Researcher: The target is a DUF6894 domain-containing protein from Bradyrhizobium.

Target sequence: MSRFFFDLFFDRYVVLDPGGMLFEYPTSAAAAADELARHLLLMRSELRNSGSWIRVRDERRREVYRSSIDPDAAGGSTT

Starting Fv, with heavy (HC) and light (LC) chains each numbered sequentially: VH: QVQLQQSGTELVMPGASVKMSCKASGYTFTDYDIHWVKQRPGQGLEWIGSIYPDDGDTSHNEKFKGKATLTVDESSSTAYMQLSSLTSEDSAVYFCSRDGYEAYAMEYWGQGTSVTVSS VL: DIVLTQSPAILSVSPGERVSFSCRASQNLRNLLHWYQQRTNESPRLIIKYANQLLSGIPSRFSGSGSGTDFTLSINSVESEDIADYYCQQSGGDPLTFGGGTKLELK

Predicted complex (target, then binder):
């Protein structure tokens, strides 16, 4: 089990996750980040077309995964 | 400029131990994990483990627990790996590496330390 | 352990040809998959991180694609300096694991 932190990057702001959550594997934390990003996109219209993302950090403050909140707006291909 | 300088070639007897070094420069040594990777001749890469120099915390591939011991000396910015109870299976090149900005993507690599276990 | 299966083991191509390297994972990695180049008698070199992000200083003829369990490294016009072994590595689980590698040769 390792602790991971889910930070929101929005516009010029960063909202840091102060507490984090425990996961067995980085890919489990990555899955949680994707679900959070999907949830935020549905609940917060200001995040649409904003280029926002969730950064997953480990306990050493290093990025281990990034989940885009509105990936289709970035013009990228799926999957 | 980030550099990882590894110690030289080791010729060792079966059953012995060897300790190799990886001296880091060009960055703050305590900020990044150091990884160790094994490569036998003509074969692929195998992750041995990592160490976080700030607190000495280690992760090991289960395959190498008991075989490899990872340590650091902060004052010299040097990471060490000791291999114990050497067999011919341990004959390989051993690399140290450091993460890039993101964790677990190994951007910087030492030149490798060749270990040959005589049979 | 997460197993990465690289295919084929050897790719033989002529200069200027397009080539693709396959890496398949035993578990969903999302984009937690990285590519390394290793020339003969050299250390590995990270060329692609997070499936598709090209490292600074790597020629634009290299690209990465895929997510989940199927990943591809492509070189759109092979040059002689690209002759090397290529490895994928996952960071989605513990331990970190590498694929078995694909050797790129010139005909």
């Amino acid at each position: 089990m390792s602790r991971f932190f889910f930070d929101l990057f929005f516009d010029r702001y960063v909202v840091l996750d102060p507490g984090g959550m425990l996961f067995e594997y980085p890919t489990s934390a990555a899955a949680a980040a994707d679900e959070l990003a999907r949830h935020l996109l549905l609940m917060r219209s200001e995040l649409r077309n904003s280029g926002s993302w969730i950064r997953v950090r480990d306990e050493r403050r290093r990025e281990v995964y990034r989940s885009s909140i509105d990936p289709d707006a970035a013009g990228g291909s799926t999957t | 400029q980030v550099q990882l300088q590894q110690s030289g070639t080791e010729l060792v007897m079966p059953g012995a131990s060897v300790k190799m070094s990886c001296k880091a420069s060009g960055y703050t040594f305590t900020d990044y994990d150091i990884h160790w990777v094994k490569q036998r001749p003509g074969q692929g890469l195998e992750w041995i483990g990592s160490i976080y120099p700030d607190d000495g915390d280690t992760s090991h591939n289960e395959k190498f627990k008991g075989k490899a011991t990872l340590t650091v000396d902060e004052s010299s910015s040097t990471a060490y790996m000791q291999l114990s109870s050497l067999t011919s299976e341990d004959s390989a090149v051993y690399f140290c590496s450091r993460d890039g900005y993101e964790a677990y993507a190994m951007e910087y690599w030492g030149q490798g330390t060749s270990v040959t276990v005589s049979s | 352990d997460i197993v990465l299966t690289q295919s084929p083991a050897i790719l033989s191509v002529s200069p200027g040809e397009r080539v693709s390297f396959s890496c398949r994972a035993s578990q969903n990695l999302r984009n937690l998959l990285h590519w390394y180049q290793q020339r003969t008698n050299e250390s590995p070199r990270l060329i692609i991180k997070y499936a598709n992000q090209l490292l600074s200083g790597i020629p634009s003829r290299f690209s990465g694609s895929g997510s989940g369990t199927d990943f591809t490294l492509s070189i759109n016009s092979v040059e002689s300096e690209d002759i090397a072994d290529y490895y994928c590595q996952q960071s989605g689980g513990d331990p970190l694991t590498f694929g078995g590698g694909t050797k790129l040769e010139l005909k």

Modeller: Every structure and outcome here comes from prediction, with nothing measured in an assay.

Researcher: What does LC G92A do?

Modeller: It is predicted to impair binding. LC Gly92, in CDR-L3, forms a backbone hydrogen bond with Thr27 in a target helix. With alanine, the complex cannot be placed reliably. The loop may need glycine's small size or backbone freedom to approach so closely.

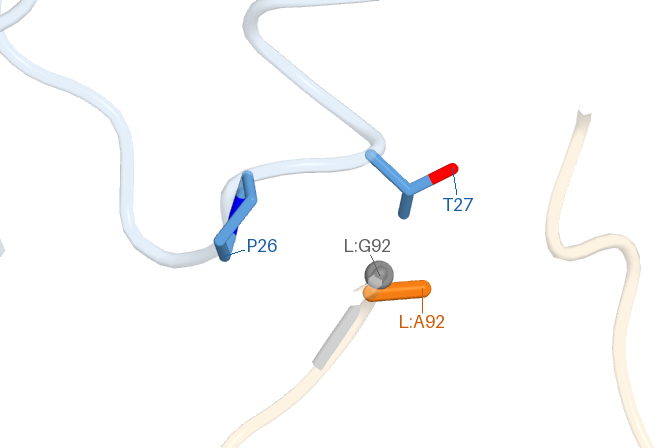
LC G92A beside target Pro26 and Thr27, with the old side chain gray, the new one orange and target residues blue, as in all close-ups. These views use one predicted model apiece and draw its polar contacts as dashes; some don't hold up in repeat predictions, and the text doesn't count them.

Researcher: And LC L32W, in CDR-L1?

Modeller: Computed binding goes down. LC Leu32 rests against target Pro26, Thr27 and Tyr65, whereas the tryptophan variant has no dependable pose. Its large ring may not fit there.

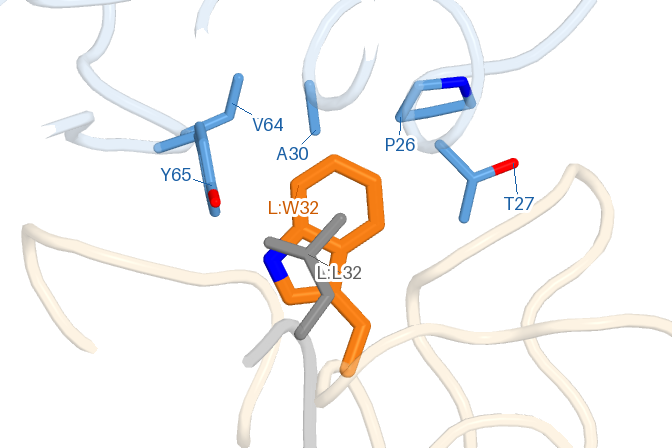
LC L32W with target Pro26, Thr27, Ala30, Val64 and Tyr65.

Researcher: How does HC Y104W/LC R30H fare?

Modeller: It ranks lower. In the parent, HC Tyr104 of CDR-H3 grazes target Asp58, Arg62 and Val64. LC Arg30 of CDR-L1 lies against target Ala30, Ala31 and Tyr65 and forms a salt bridge with Asp34. Histidine is shorter and mostly neutral, but the variant's pose is uncertain and either mutation could be responsible.

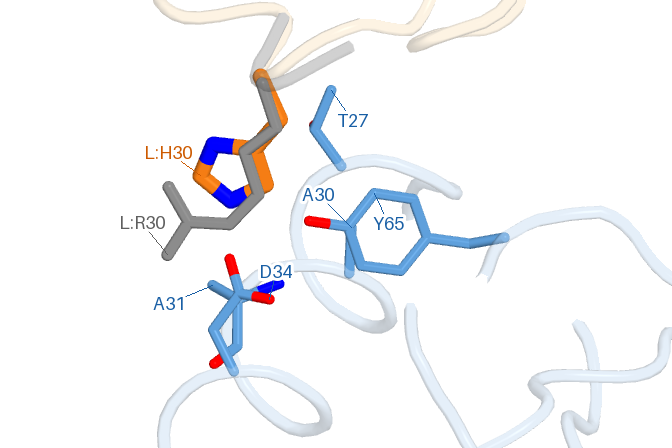
LC R30H with target Thr27, Ala30, Ala31, Asp34 and Tyr65.

Researcher: What about HC D33K/LC R30Y/LC S91F?

Modeller: The calculation disfavors it, and no trustworthy pose emerges. HC Asp33, in CDR-H1, pairs with target Arg60 and Arg62, which could repel a lysine. The variant also removes LC Arg30's charge and adds bulk at LC Ser91, which skims target Pro26. These effects cannot be separated.

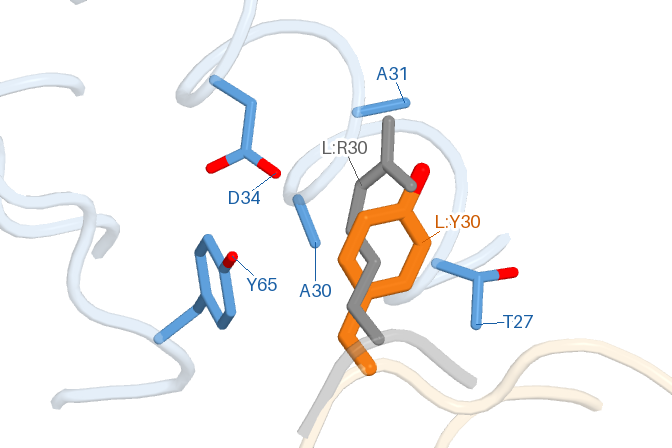
LC R30Y with target Thr27, Ala30, Ala31, Asp34 and Tyr65.

Researcher: What happens with HC Y101R/LC S91G?

Modeller: Predicted affinity rises sharply, and this becomes the parent. Before and after, HC residue 101 only brushes target Arg62 and Glu63, and LC residue 91 only brushes Pro26. Elsewhere, LC Tyr50 in CDR-L2 gains a hydrogen bond to the backbone of target Val64. The loops may settle differently, but neither mutation can be credited alone.

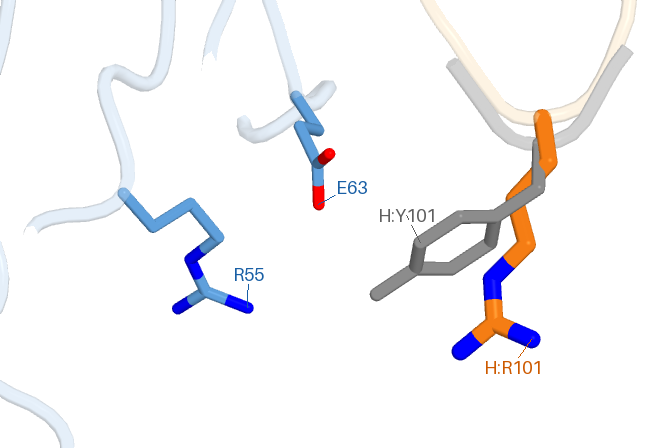
HC Y101R with target Arg55 and Glu63.

Researcher: What does HC D33T do to that parent?

Modeller: Computed binding is about unchanged, so the parent stays. Threonine gives up the salt bridges to target Arg60 and Arg62 and keeps only a faint contact with Arg60. Those bridges appear dispensable, perhaps because other HC aspartates can partner the arginines.

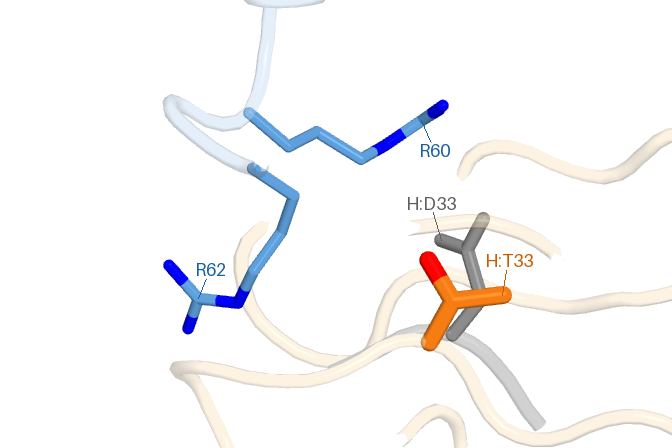
HC D33T with target Arg60 and Arg62.

Researcher: And HC D99E/LC Y50L/LC D94M?

Modeller: This variant ranks lower. HC Glu99 preserves the salt bridge to target Arg62. However, LC Leu50 loses tyrosine's packing and hydrogen bond with target Val64, and LC Met94 sits more loosely on target Tyr25 than aspartate does. The lost tyrosine is a plausible cause, though it is not isolated.

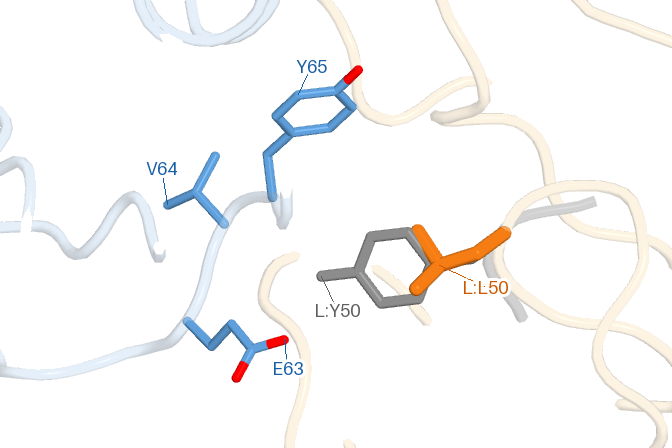
LC Y50L with target Glu63, Val64 and Tyr65.

Researcher: How about LC L32E/G93L?

Modeller: Predicted affinity falls steeply, with no convincing pose. Glutamate puts a charge where LC Leu32 packs against target Pro26 and Thr27. Leucine adds bulk where LC Gly93 grazes target Tyr25 and Pro26. Either could disturb this largely nonpolar patch.

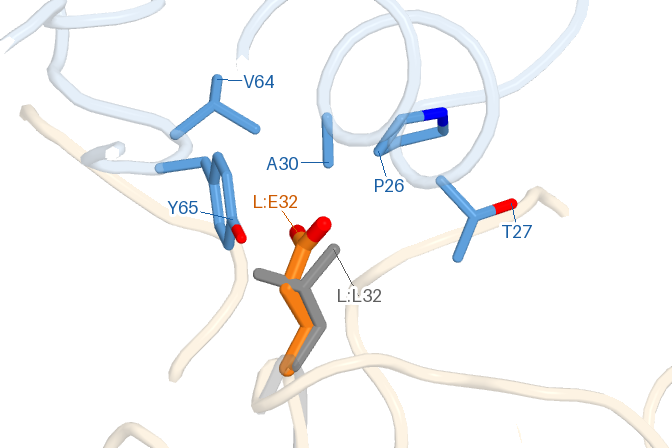
LC L32E, with the variant laid onto the parent's pose, near target Pro26, Thr27, Ala30, Val64 and Tyr65.

Researcher: What comes of HC D33T/HC R101L/LC D94N?

Modeller: It is predicted to improve binding and becomes the parent. HC Thr33 has no lasting target contact, HC Leu101 grazes target Arg62 and Glu63 as arginine does, and LC Asn94 loosens from target Tyr25. LC Arg30 gains packing against target Asp34, while HC Asp99 loses its salt bridge to Arg62. These contacts do not explain the gain.

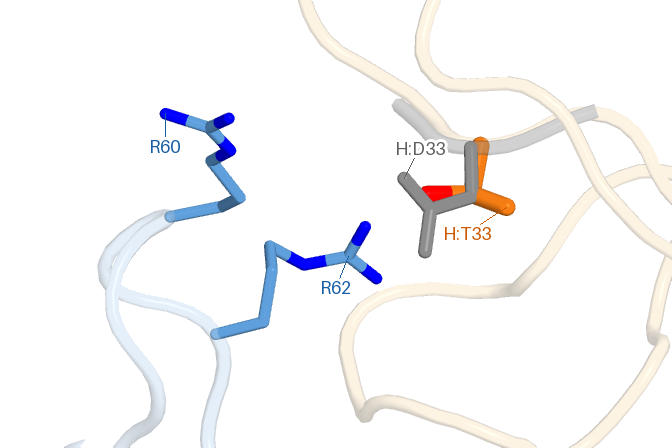
HC D33T with target Arg60 and Arg62.

Researcher: And HC A103G, in CDR-H3?

Modeller: Computed binding goes up, and the mutation is carried forward. Glycine keeps the backbone hydrogen bond with Glu63 in a target strand. HC Asp31 gains a salt bridge to target Arg61, and HC Asp99 again pairs with and packs against Arg62. Packing is lost between HC Tyr32 and target Arg62, HC Glu102 and target Glu63, and LC Arg30 and target Asp34. Removing the methyl group may let the loop seat better along the strand.

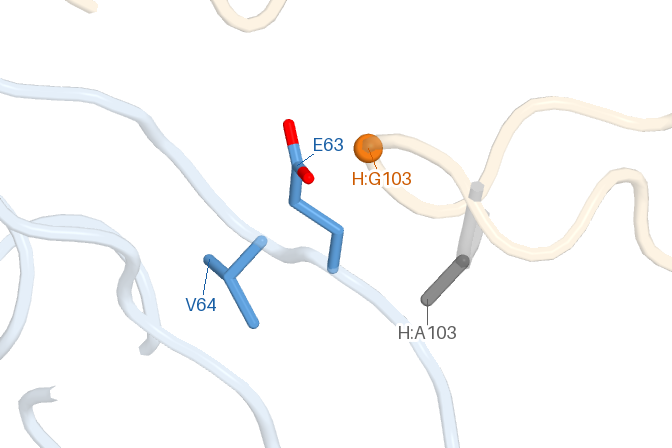
HC A103G, with the previous binder laid onto the new pose, near target Glu63 and Val64.

Researcher: What does HC L101R do here?

Modeller: It ranks about level, so leucine stays. Both residues pack against target Arg62 and form a backbone hydrogen bond with Glu63. Arginine brings a like charge near target Arg61, at no evident cost. Its long aliphatic stem probably substitutes for leucine.

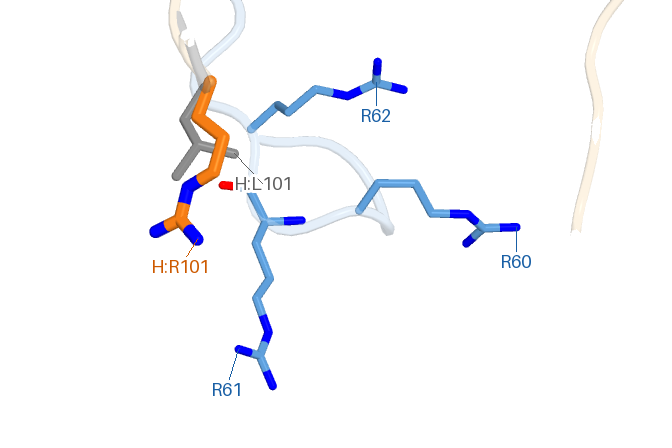
HC L101R with target Arg60, Arg61 and Arg62.

Researcher: And HC I34M/HC L101R/LC R30F?

Modeller: Predicted affinity holds roughly steady, and the parent is kept. HC residue 34 makes no consistent target contact either way, while HC Arg101 adds packing against target Arg61. LC Phe30 loses the salt bridge to target Asp34 but covers Thr27, Ala30, Ala31 and Tyr65. In this combination, packing may compensate for the lost charge pair.

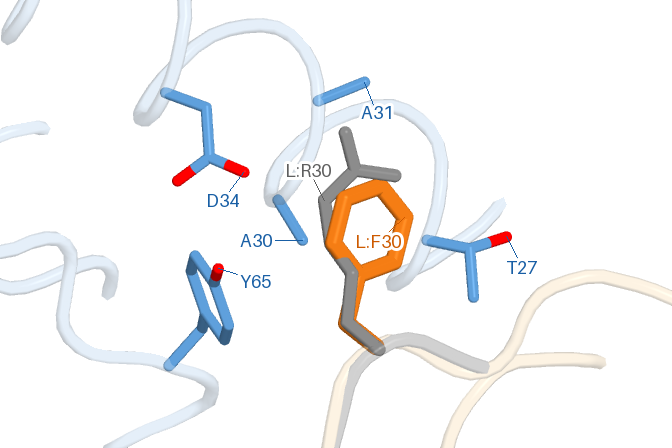
LC R30F with target Thr27, Ala30, Ala31, Asp34 and Tyr65.

Researcher: What about HC L101D/HC Y104F/LC L29I?

Modeller: It is strongly disfavored by the calculation, and its pose is unresolved. In the parent, HC Tyr104 packs against target Pro26, Arg62 and Val64 and hydrogen-bonds to Asp58, presumably through the hydroxyl that phenylalanine lacks. HC Asp101 puts a short acid near target Glu63, and LC Leu29 has only marginal contact with target Thr27. The HC mutations are the likelier causes, though none is isolated.

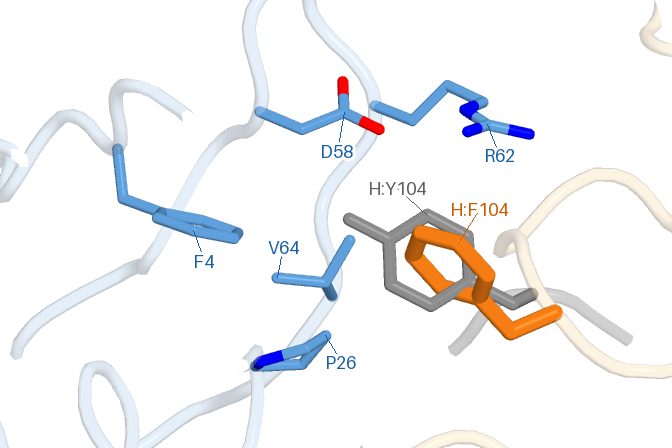
HC Y104F with target Phe4, Pro26, Asp58, Arg62 and Val64.

Researcher: What does HC Y104I do alone?

Modeller: It is predicted to impair binding. Isoleucine still meets target Arg62 but loses Pro26, Val64 and the hydrogen bond to Asp58. HC Asp99 and Leu101 also stop packing against target Arg62. New hydrogen bonds from HC Thr33, Ser50 and Asp57 to target Arg60 do not make up for this. Tyrosine's reach and hydroxyl seem to suit the site.

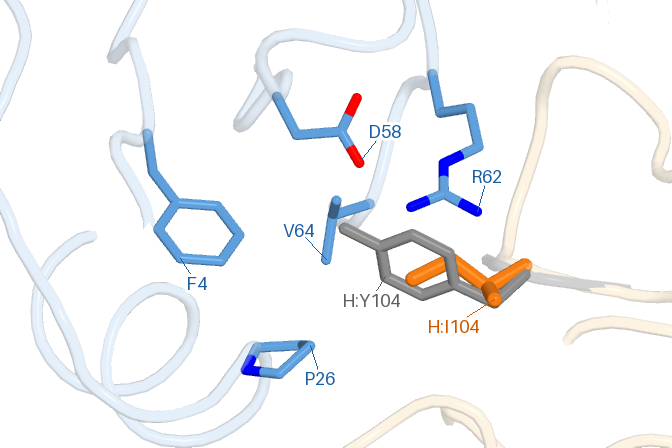
HC Y104I with target Phe4, Pro26, Asp58, Arg62 and Val64.

Researcher: And HC Y104I/LC R30F?

Modeller: Computed binding drops a long way, leaving no reliable pose. The variant removes both HC Tyr104's ring and LC Arg30's salt bridge to target Asp34. Phenylalanine is tolerated in the earlier combination, so that bridge may matter more once the tyrosine is gone.

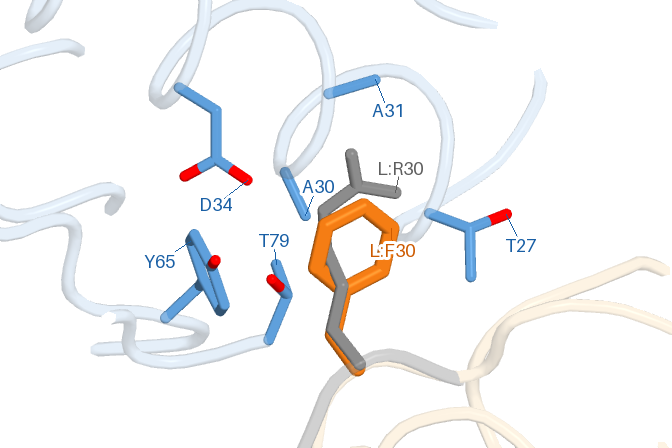
LC R30F with target Thr27, Ala30, Ala31, Asp34, Tyr65 and Thr79.

Researcher: Which design is best overall?

Modeller: The one carrying HC D33T/Y101L/A103G and LC S91G/D94N. It ranks far above the start, with a confidently predicted interface.

Final sequence: VH: QVQLQQSGTELVMPGASVKMSCKASGYTFTDYTIHWVKQRPGQGLEWIGSIYPDDGDTSHNEKFKGKATLTVDESSSTAYMQLSSLTSEDSAVYFCSRDGLEGYAMEYWGQGTSVTVSS VL: DIVLTQSPAILSVSPGERVSFSCRASQNLRNLLHWYQQRTNESPRLIIKYANQLLSGIPSRFSGSGSGTDFTLSINSVESEDIADYYCQQGGGNPLTFGGGTKLELK

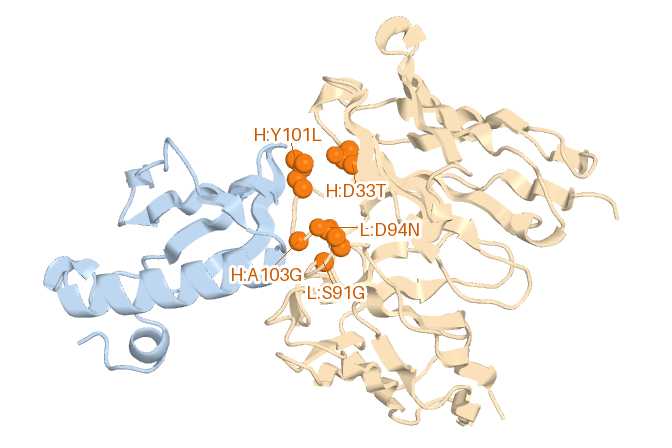
The final complex, with the target pale blue, the binder pale orange and side chains that differ from the start as orange spheres.

Researcher: What does this target want from a binder?

Modeller: The predictions favor backbone hydrogen bonds to target Glu63 from HC Leu101 and Gly103, and to target Thr27 from LC Gly92, with glycine preferred over alanine at both glycine sites. They favor tyrosine at HC 104, spanning target Pro26, Asp58, Arg62 and Val64. The best design also keeps LC Tyr50 and Leu32 against target Val64.

HC Asp57, Asp31 and Asp99 pair with target Arg60, Arg61 and Arg62 respectively, while HC 33 needs no acid. HC 101 accepts leucine or arginine. LC 30 suits a long side chain covering the target helix, with arginine the safer choice because it also pairs with Asp34.

The predictions argue against tryptophan at LC 32 and isoleucine at HC 104. On weaker evidence from combined mutations, avoid acids at LC 32 and HC 101, lysine at HC 33, leucine at LC 50, and bulk at LC 91 and 93.